# Mutating a minibinder against Cmr5

The binder covered a largely helical surface of Cmr5, a bacterial protein associated with the CRISPR type III-B/RAMP module. Small and aromatic side chains lie there among charged and polar ones, beside an acidic loop.

Target sequence: MSLTTRNKLEQGRAAMAYRYAEEGARLSKKKEYKSYVKKMPMMIKVNGLGAAVAFAFSKGAKNGEPSKDTPWGLIYHQLAEWVSTEKQLVSLGQKSFANALTELDSAQYRAVTNEVLALLNWMRRFSEGLIEGESEDI

Starting 77-residue binder: DEEDEEEDEMFEMIVEFLQLIIEADKNGTLDRRNVDTLITVVERFLKNKKFGDDEREMKDFLKKALAMLREIRRRLQ

This is the structural model for those sequences.
């Protein structure tokens, strides 16, 4: 991958990660959002992207759908938007993001995982800067 | 203090993001939306941070960076 291509990828990640962190900072449960964005990279590395996303779906659900009003629901939607709309690495159609991930081949799954981890690196850093204090969750 | 380290980290991220923008400008790969976002980040940091007398150079750097970013954005129209 050329230096120009790496720069363009990182440029986009930094910009959108700030906007996502800013959305998180507007939540009533913003401290939880910050904590969860910090924890999600390890969840992905240990359990895999699909399991981490399914967990976020489940924890963020209201009436069976992930809600942008919850920390996990917002993170779920932000990752979905990034990899499908912004990066076009995943085609959702009528599928949920969690379900679409189960249909990826190994190369696609690795590419999406790497992209999500790269985005989350910027998201956690901006969340640290935008959101004061620590979550009281242990 | 937690706030001091968070401000130092934010400044470092601003510098990193600025370097990405400057390089992209040289390479013709700049996205105007990303320039807008960094302008917002720098404006917010300048507005919210209380700069001490020992931080005058940092403040001057950020003001120059903001002016540069606004000029870059204008050229992208």
């Amino acid at each position: 991958m050329s230096l120009t291509t790496r720069n363009k990828l990182e440029q986009g990640r930094a910009a959108m990660a700030y906007r996502y962190a800013e959305e998180g900072a507007r939540l009533s449960k913003k401290k939880e959002y910050k904590s969860y964005v910090k924890k999600m990279p390890m969840m992905i590395k240990v359990n895999g992207l699909g399991a981490a996303v399914a967990f976020a779906f489940s924890k963020g659900a209201k009436n069976g759908e992930p809600s942008k009003d919850t920390p996990w629901g917002l993170i779920y939607h932000q990752l979905a938007e990034w990899v499908s709309t912004e990066k076009q690495l995943v085609s959702l159609g009528q599928k949920s993001f969690a379900n679409a991930l189960t249909e990826l081949d190994s190369a696609q799954y690795r590419a999406v995982t790497n992209e999500v981890l790269a985005l989350l690196n910027w998201m956690r850093r901006f969340s640290e800067g935008l959101i004061e204090g620590e979550s009281e969750d242990i | 203090d937690e706030e001091d380290e968070e401000e130092d980290e934010m400044f470092e991220m601003i510098v990193e993001f600025l370097q990405l923008i400057i390089e992209a400008d040289k390479n013709g790969t700049l996205d105007r939306r990303n320039v807008d976002t960094l302008i917002t980040v720098v404006e917010r940091f300048l507005k919210n941070k209380k700069f001490g007398d020992d931080e005058r150079e940092m403040k001057d750097f950020l003001k120059k960076a903001l002016a540069m970013l606004r000029e870059i954005r204008r050229r992208l129209q």

Every structure here was predicted, and each verdict on binding comes from scoring a modelled interface, not from an experiment. Each mutant was compared with the parent sequence, meaning the best design up to that point.

## E16N and A24I

The E16N/A24I mutant scored far below the parent sequence and had no reliable pose. Binder Glu16 had formed a salt bridge with target Arg125, while binder Ala24 only grazed target Asn7 and Gln11. Lost charge or added bulk could have been responsible.

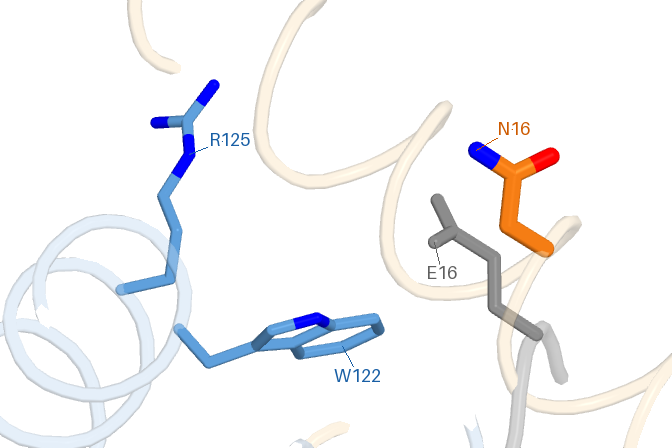
E16N near target Trp122 and Arg125, with the old side chain gray, the new one orange and target residues blue. These views use one predicted model apiece and draw its polar contacts as dashes; the discussion ignores those that don't recur across predictions.

## F17L

With F17L, predicted binding was far weaker. Binder Phe17 had rested on target Ala14 and Ala15, and the leucine mutant could not be placed with confidence. Alanines leave room for a broad ring, which leucine probably could not replace.

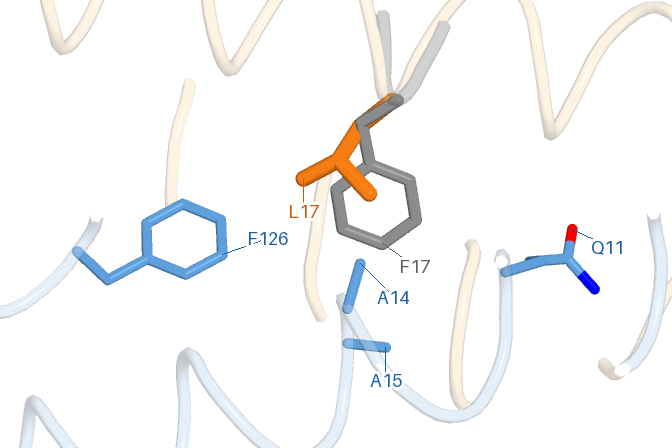
F17L beside target Gln11, Ala14, Ala15 and Phe126.

## E2H, L20I and V41A

Combining E2H, L20I and V41A gave far higher predicted affinity, and this mutant became the parent sequence. Binder Glu2 had sat near the like-charged target Glu134, whereas histidine made no lasting contact. Binder Ile20 kept leucine's backbone hydrogen bond to target Asn7 and its packing on Glu10 and Trp122, but leaned on Gln11 instead of Asn7. Binder Ala41, like valine, touched target Tyr18. Reduced repulsion or better fit may have helped, but no mutation was tested alone.

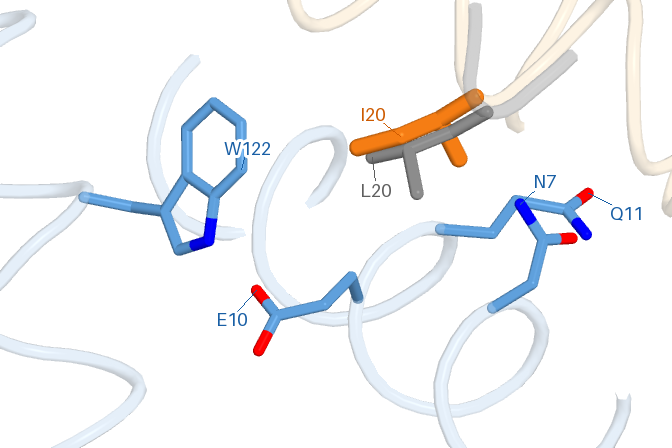
L20I among target Asn7, Glu10, Gln11 and Trp122.

## R44K

R44K scored above the parent sequence and was carried forward. Binder Lys44 preserved arginine's salt bridge with target Glu22 but lost its packing against Leu130. That packing was apparently dispensable, though the contacts do not explain the gain.

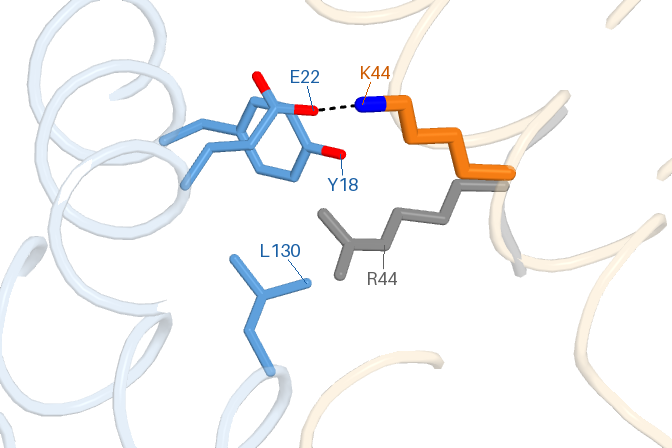
R44K with target Tyr18, Glu22 and Leu130.

## E3R, E6H and N34L

By the model, the E3R/E6H/N34L mutant was far less likely to bind, and its pose was uncertain. Binder Glu3 and Glu6 had lain against target Glu132, with Glu6 also hydrogen-bonding to the Gly133 backbone. Binder Asn34 had made a hydrogen bond to target Gln11, which a leucine side chain cannot form. That loss may have outweighed any relief of repulsion.

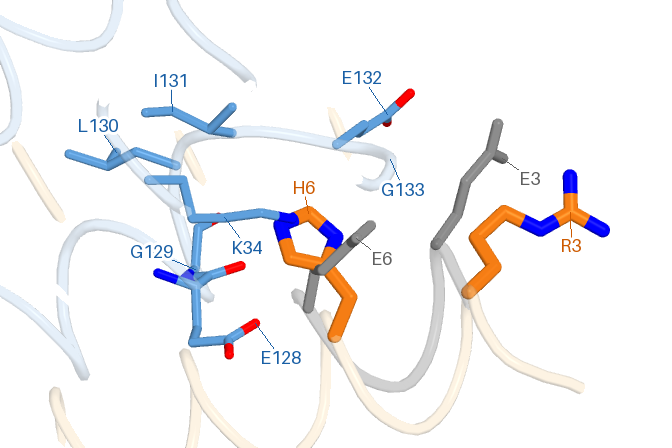
E6H and E3R near target Lys34 and the stretch from Glu128 to Gly133.

## M13A and E16D

The M13A/E16D mutant was superior by the score and became the parent sequence. Binder Ala13 retained methionine's packing on target Arg125 and Phe126 but no longer reached Trp122. Binder Asp16 now touched that tryptophan while keeping the Arg125 salt bridge, and binder Glu9 gained a bridge to target Arg124. Two shorter side chains may have let the helix settle more snugly, though their contributions were not separated.

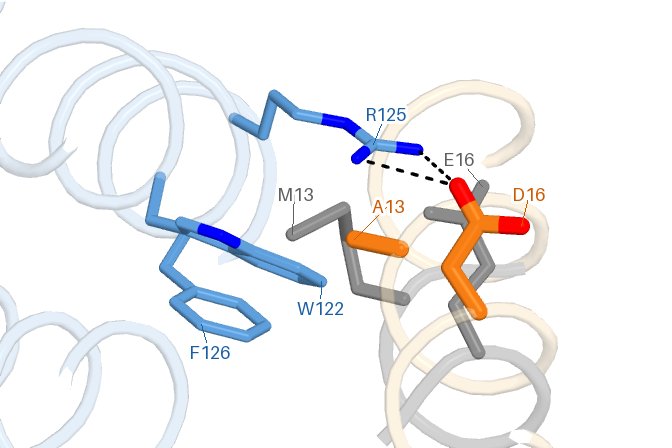
M13A and E16D facing target Trp122, Arg125 and Phe126.

## T37V

T37V left predicted affinity about level and was not adopted. Binder Val37 packed on target Ala15, Tyr18 and Arg19 as threonine had, but the hydrogen bonds to Arg19 from this position and from binder Arg33 disappeared. Shape seemed to matter more here than the hydroxyl.

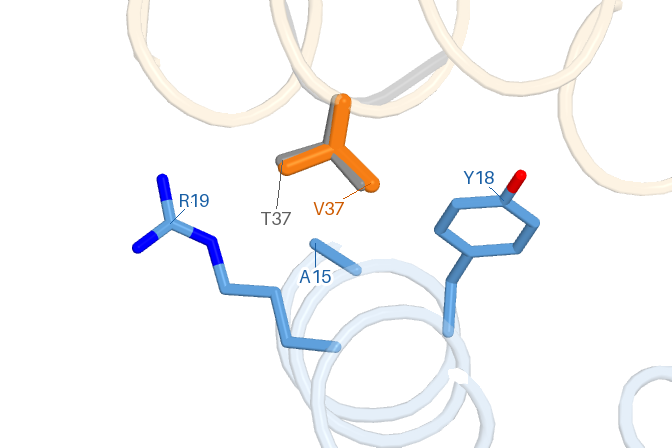
T37V against target Ala15, Tyr18 and Arg19.

## E6Q, T29W and L30G

Predicted binding was much weaker with E6Q, T29W and L30G. Binder Gln6 exchanged a salt bridge with target Lys34 for hydrogen bonds to the Glu128 and Ile131 backbone. Binder Trp29 added packing on target Thr4, and Gly30 lost leucine's faint touch on target Gln11. Elsewhere, binder Glu9 let go of target Arg125, and binder Asp16 of target Trp122. Those losses, or a loop loosened by glycine, might account for the drop.

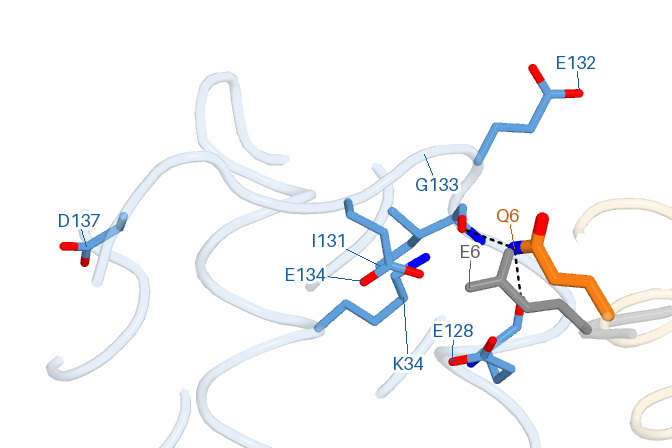
E6Q with target Lys34, Glu128, Ile131 to Glu134, and Asp137.

## M10L

M10L scored about the same as the parent sequence, which was retained. Binder Leu10 covered target Phe126, Gly129 and Leu130 as methionine had, suggesting that either hydrophobic side chain suited this patch.

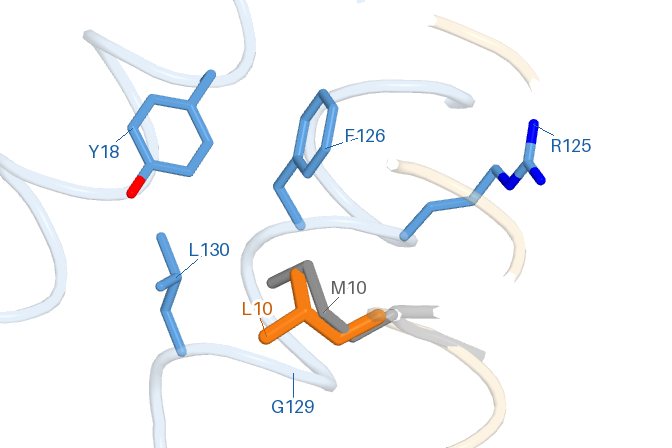
M10L near target Tyr18, Arg125, Phe126, Gly129 and Leu130.

## E6Q, A13K and A24K

The E6Q/A13K/A24K mutant was far inferior by the score. The binder adopted another pose, in which none of these positions held a stable contact. Binder Ala13 had packed against target Arg125 and Phe126, so lysine there plausibly brought both crowding and repulsion, although the other mutations could have contributed.

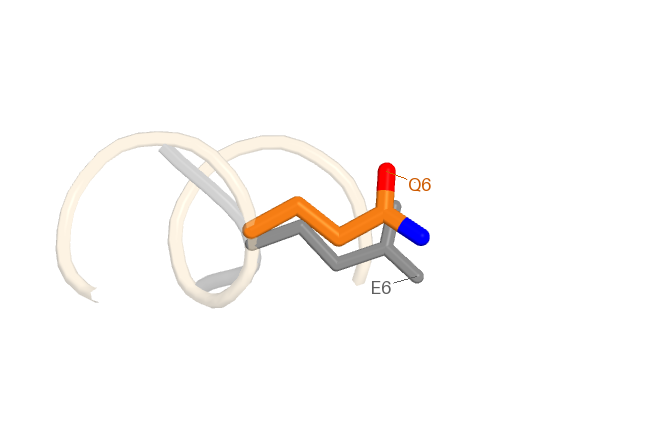
E6Q with the old binder laid onto the new pose, and no target residue near enough to draw.

## M10L, N27Q and D31E

Together, M10L, N27Q and D31E made little difference to predicted binding and were not kept. Binder Leu10 stayed on target Gly129 and Leu130 but left Phe126, while the longer binder Gln27 packed on target Thr4. Binder Glu31 preserved the backbone hydrogen bond to target Gln11, a bond that need not depend on side-chain length.

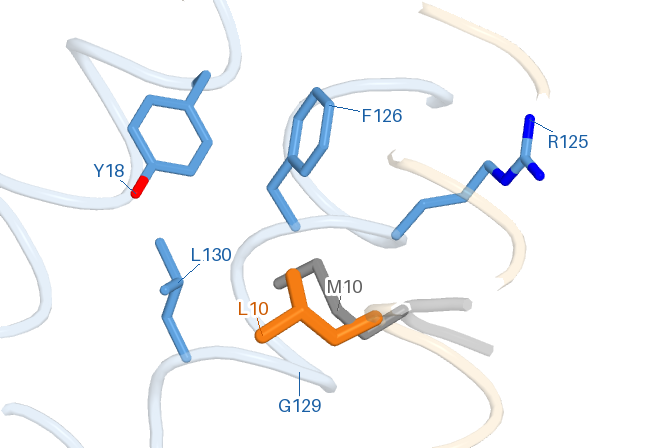
M10L alongside target Tyr18, Arg125, Phe126, Gly129 and Leu130.

## E9D, I20H and A41K

Predicted affinity was far lower for E9D, I20H and A41K. The pose changed, and binder position 9 lost target Arg124 and Arg125, position 20 lost its site by Trp122, and position 41 lost Tyr18. A shorter acid may not have reached, or the more polar replacements may have disrupted packing.

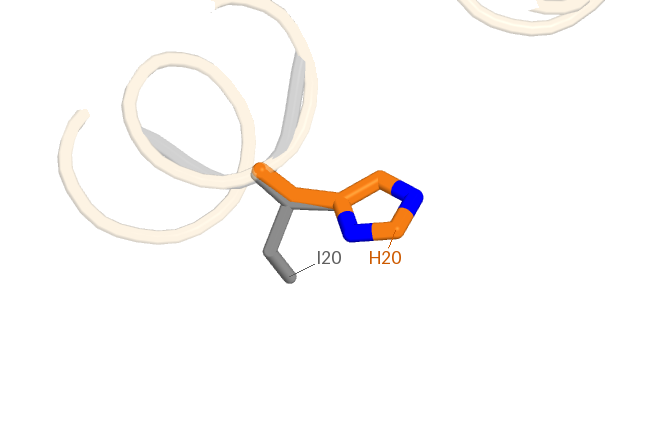
I20H with the old binder overlaid on the new pose, and no target residue close enough to show.

## E6R and N27Q

The E6R/N27Q mutant scored on a par with the parent sequence and did not replace it. Binder Arg6 gave up the bridge to target Lys34, packed along Glu128, Gly129 and Glu132, and hydrogen-bonded to the Gly129 backbone. Binder Gln27 gained packing and a hydrogen bond with target Thr4. These new contacts brought no clear net benefit.

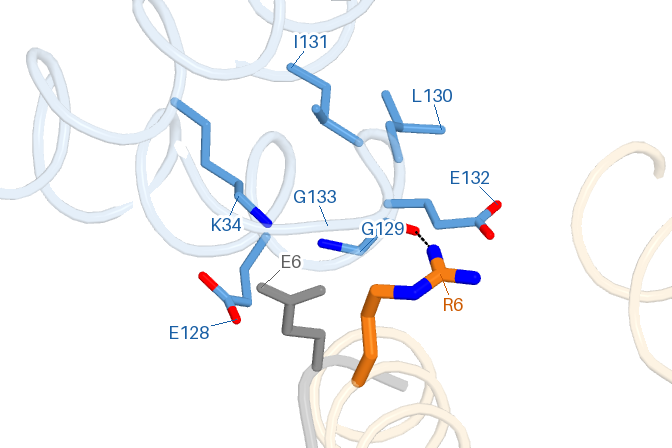
E6R near target Lys34 and residues Glu128 to Gly133.

## D16S and A24S

D16S with A24S made the design far less likely to bind, by the model. Binder Ser16 still touched target Trp122, but offered Arg125 a hydrogen bond in place of a salt bridge. Binder Ser24 gained a hydrogen bond to target Gln11, while binder Ile20 lost its backbone bond to target Asn7. As with E16N/A24I, the missing charge was a likely cause, but position 24 changed both times.

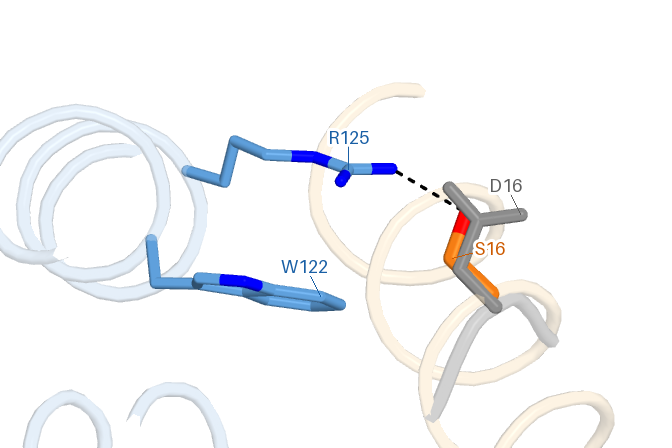
D16S beside target Trp122 and Arg125.

## E6R

On its own, E6R left predicted binding essentially unchanged and was set aside. Binder Arg6 formed a salt bridge with target Glu132, replacing glutamate's bridge with target Lys34. With partners of both signs nearby, this position apparently accepted either charge.

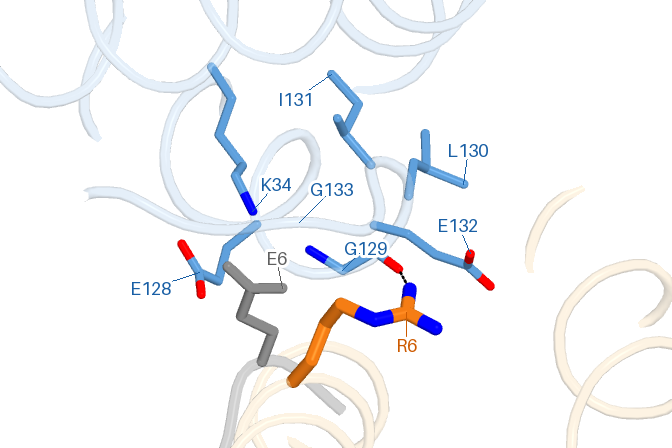
E6R with target Lys34 and the segment from Glu128 to Gly133.

## E9A, I20G and N34Q

The E9A/I20G/N34Q mutant scored far below the parent sequence, with no dependable pose. It removed the binder acid that bridged target Arg124 and Arg125, stripped away the side chain that packed on Trp122, and lengthened the amide that bonded to Gln11. Glycine may also have destabilized the first helix.

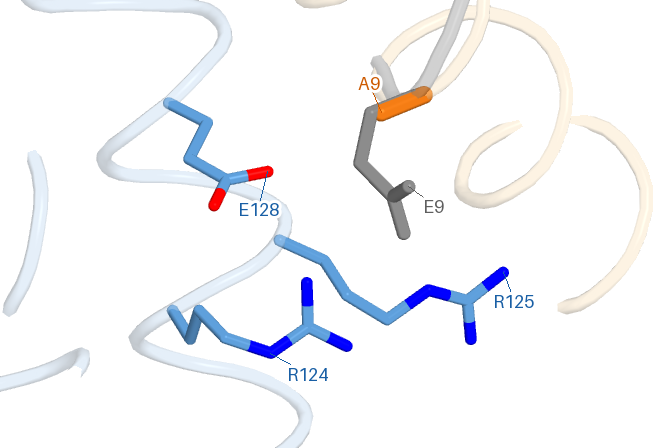
E9A near target Arg124, Arg125 and Glu128, with the mutant laid onto the earlier design's pose.

## E9R, E12G and E23Q

With E9R, E12G and E23Q, predicted affinity was much lower. Binder Arg9 paired with target Glu128 but lost the bridges to Arg124 and Arg125. Binder Gly12 still only brushed target Arg125, and binder Gln23 stayed on target Asn7, while binder Asp16 lost target Trp122. Charge reversal beside the arginines was a plausible cause, as was glycine within a helix.

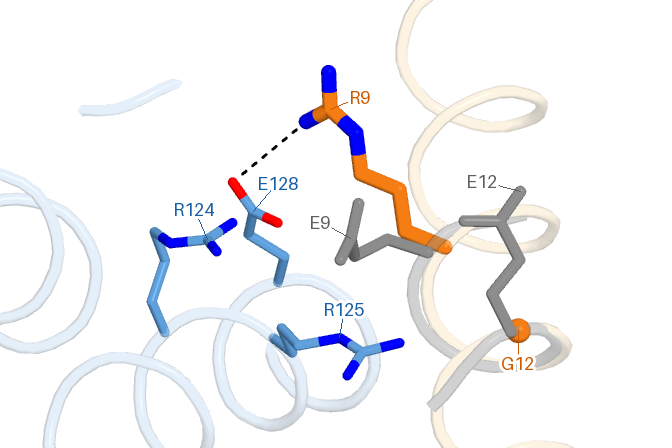
E9R and E12G near target Arg124, Arg125 and Glu128.

## What the predictions favor on Cmr5

The best design carried E2H, M13A, E16D, L20I, V41A and R44K. It scored far above the start and had a confidently predicted interface.

Final sequence: DHEDEEEDEMFEAIVDFLQIIIEADKNGTLDRRNVDTLITAVEKFLKNKKFGDDEREMKDFLKKALAMLREIRRRLQ

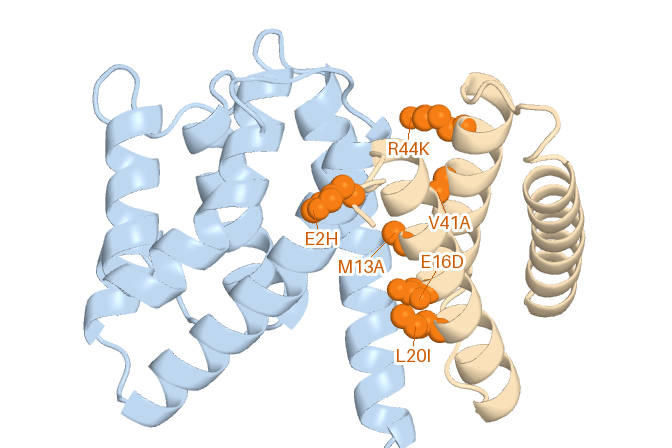
The final complex, with the target pale blue, the binder pale orange and side chains that differ from the start as orange spheres.

The predictions favored a hydrophobic core on the binder's first helix: phenylalanine at 17 over target Ala14 and Ala15, isoleucine at 20 against Trp122, and methionine or leucine at 10 by Gly129 and Leu130. Alongside it, the best design placed a small residue at 13 and acids at 9 and 16, facing target Arg124 and Arg125. On the second helix it used asparagine at 34 for target Gln11, alanine at 41 for Tyr18 and lysine at 44 for Glu22, with threonine and valine about equal at 37. Binder position 6 tolerated either charge.

The clearest change to avoid was replacing binder Phe17 with leucine. On evidence from combined mutations only, the predictions also disfavored altering Glu9, Ala24 or Asn34, removing the charge at 16, placing lysine at 13 or 41, and putting histidine or glycine at 20.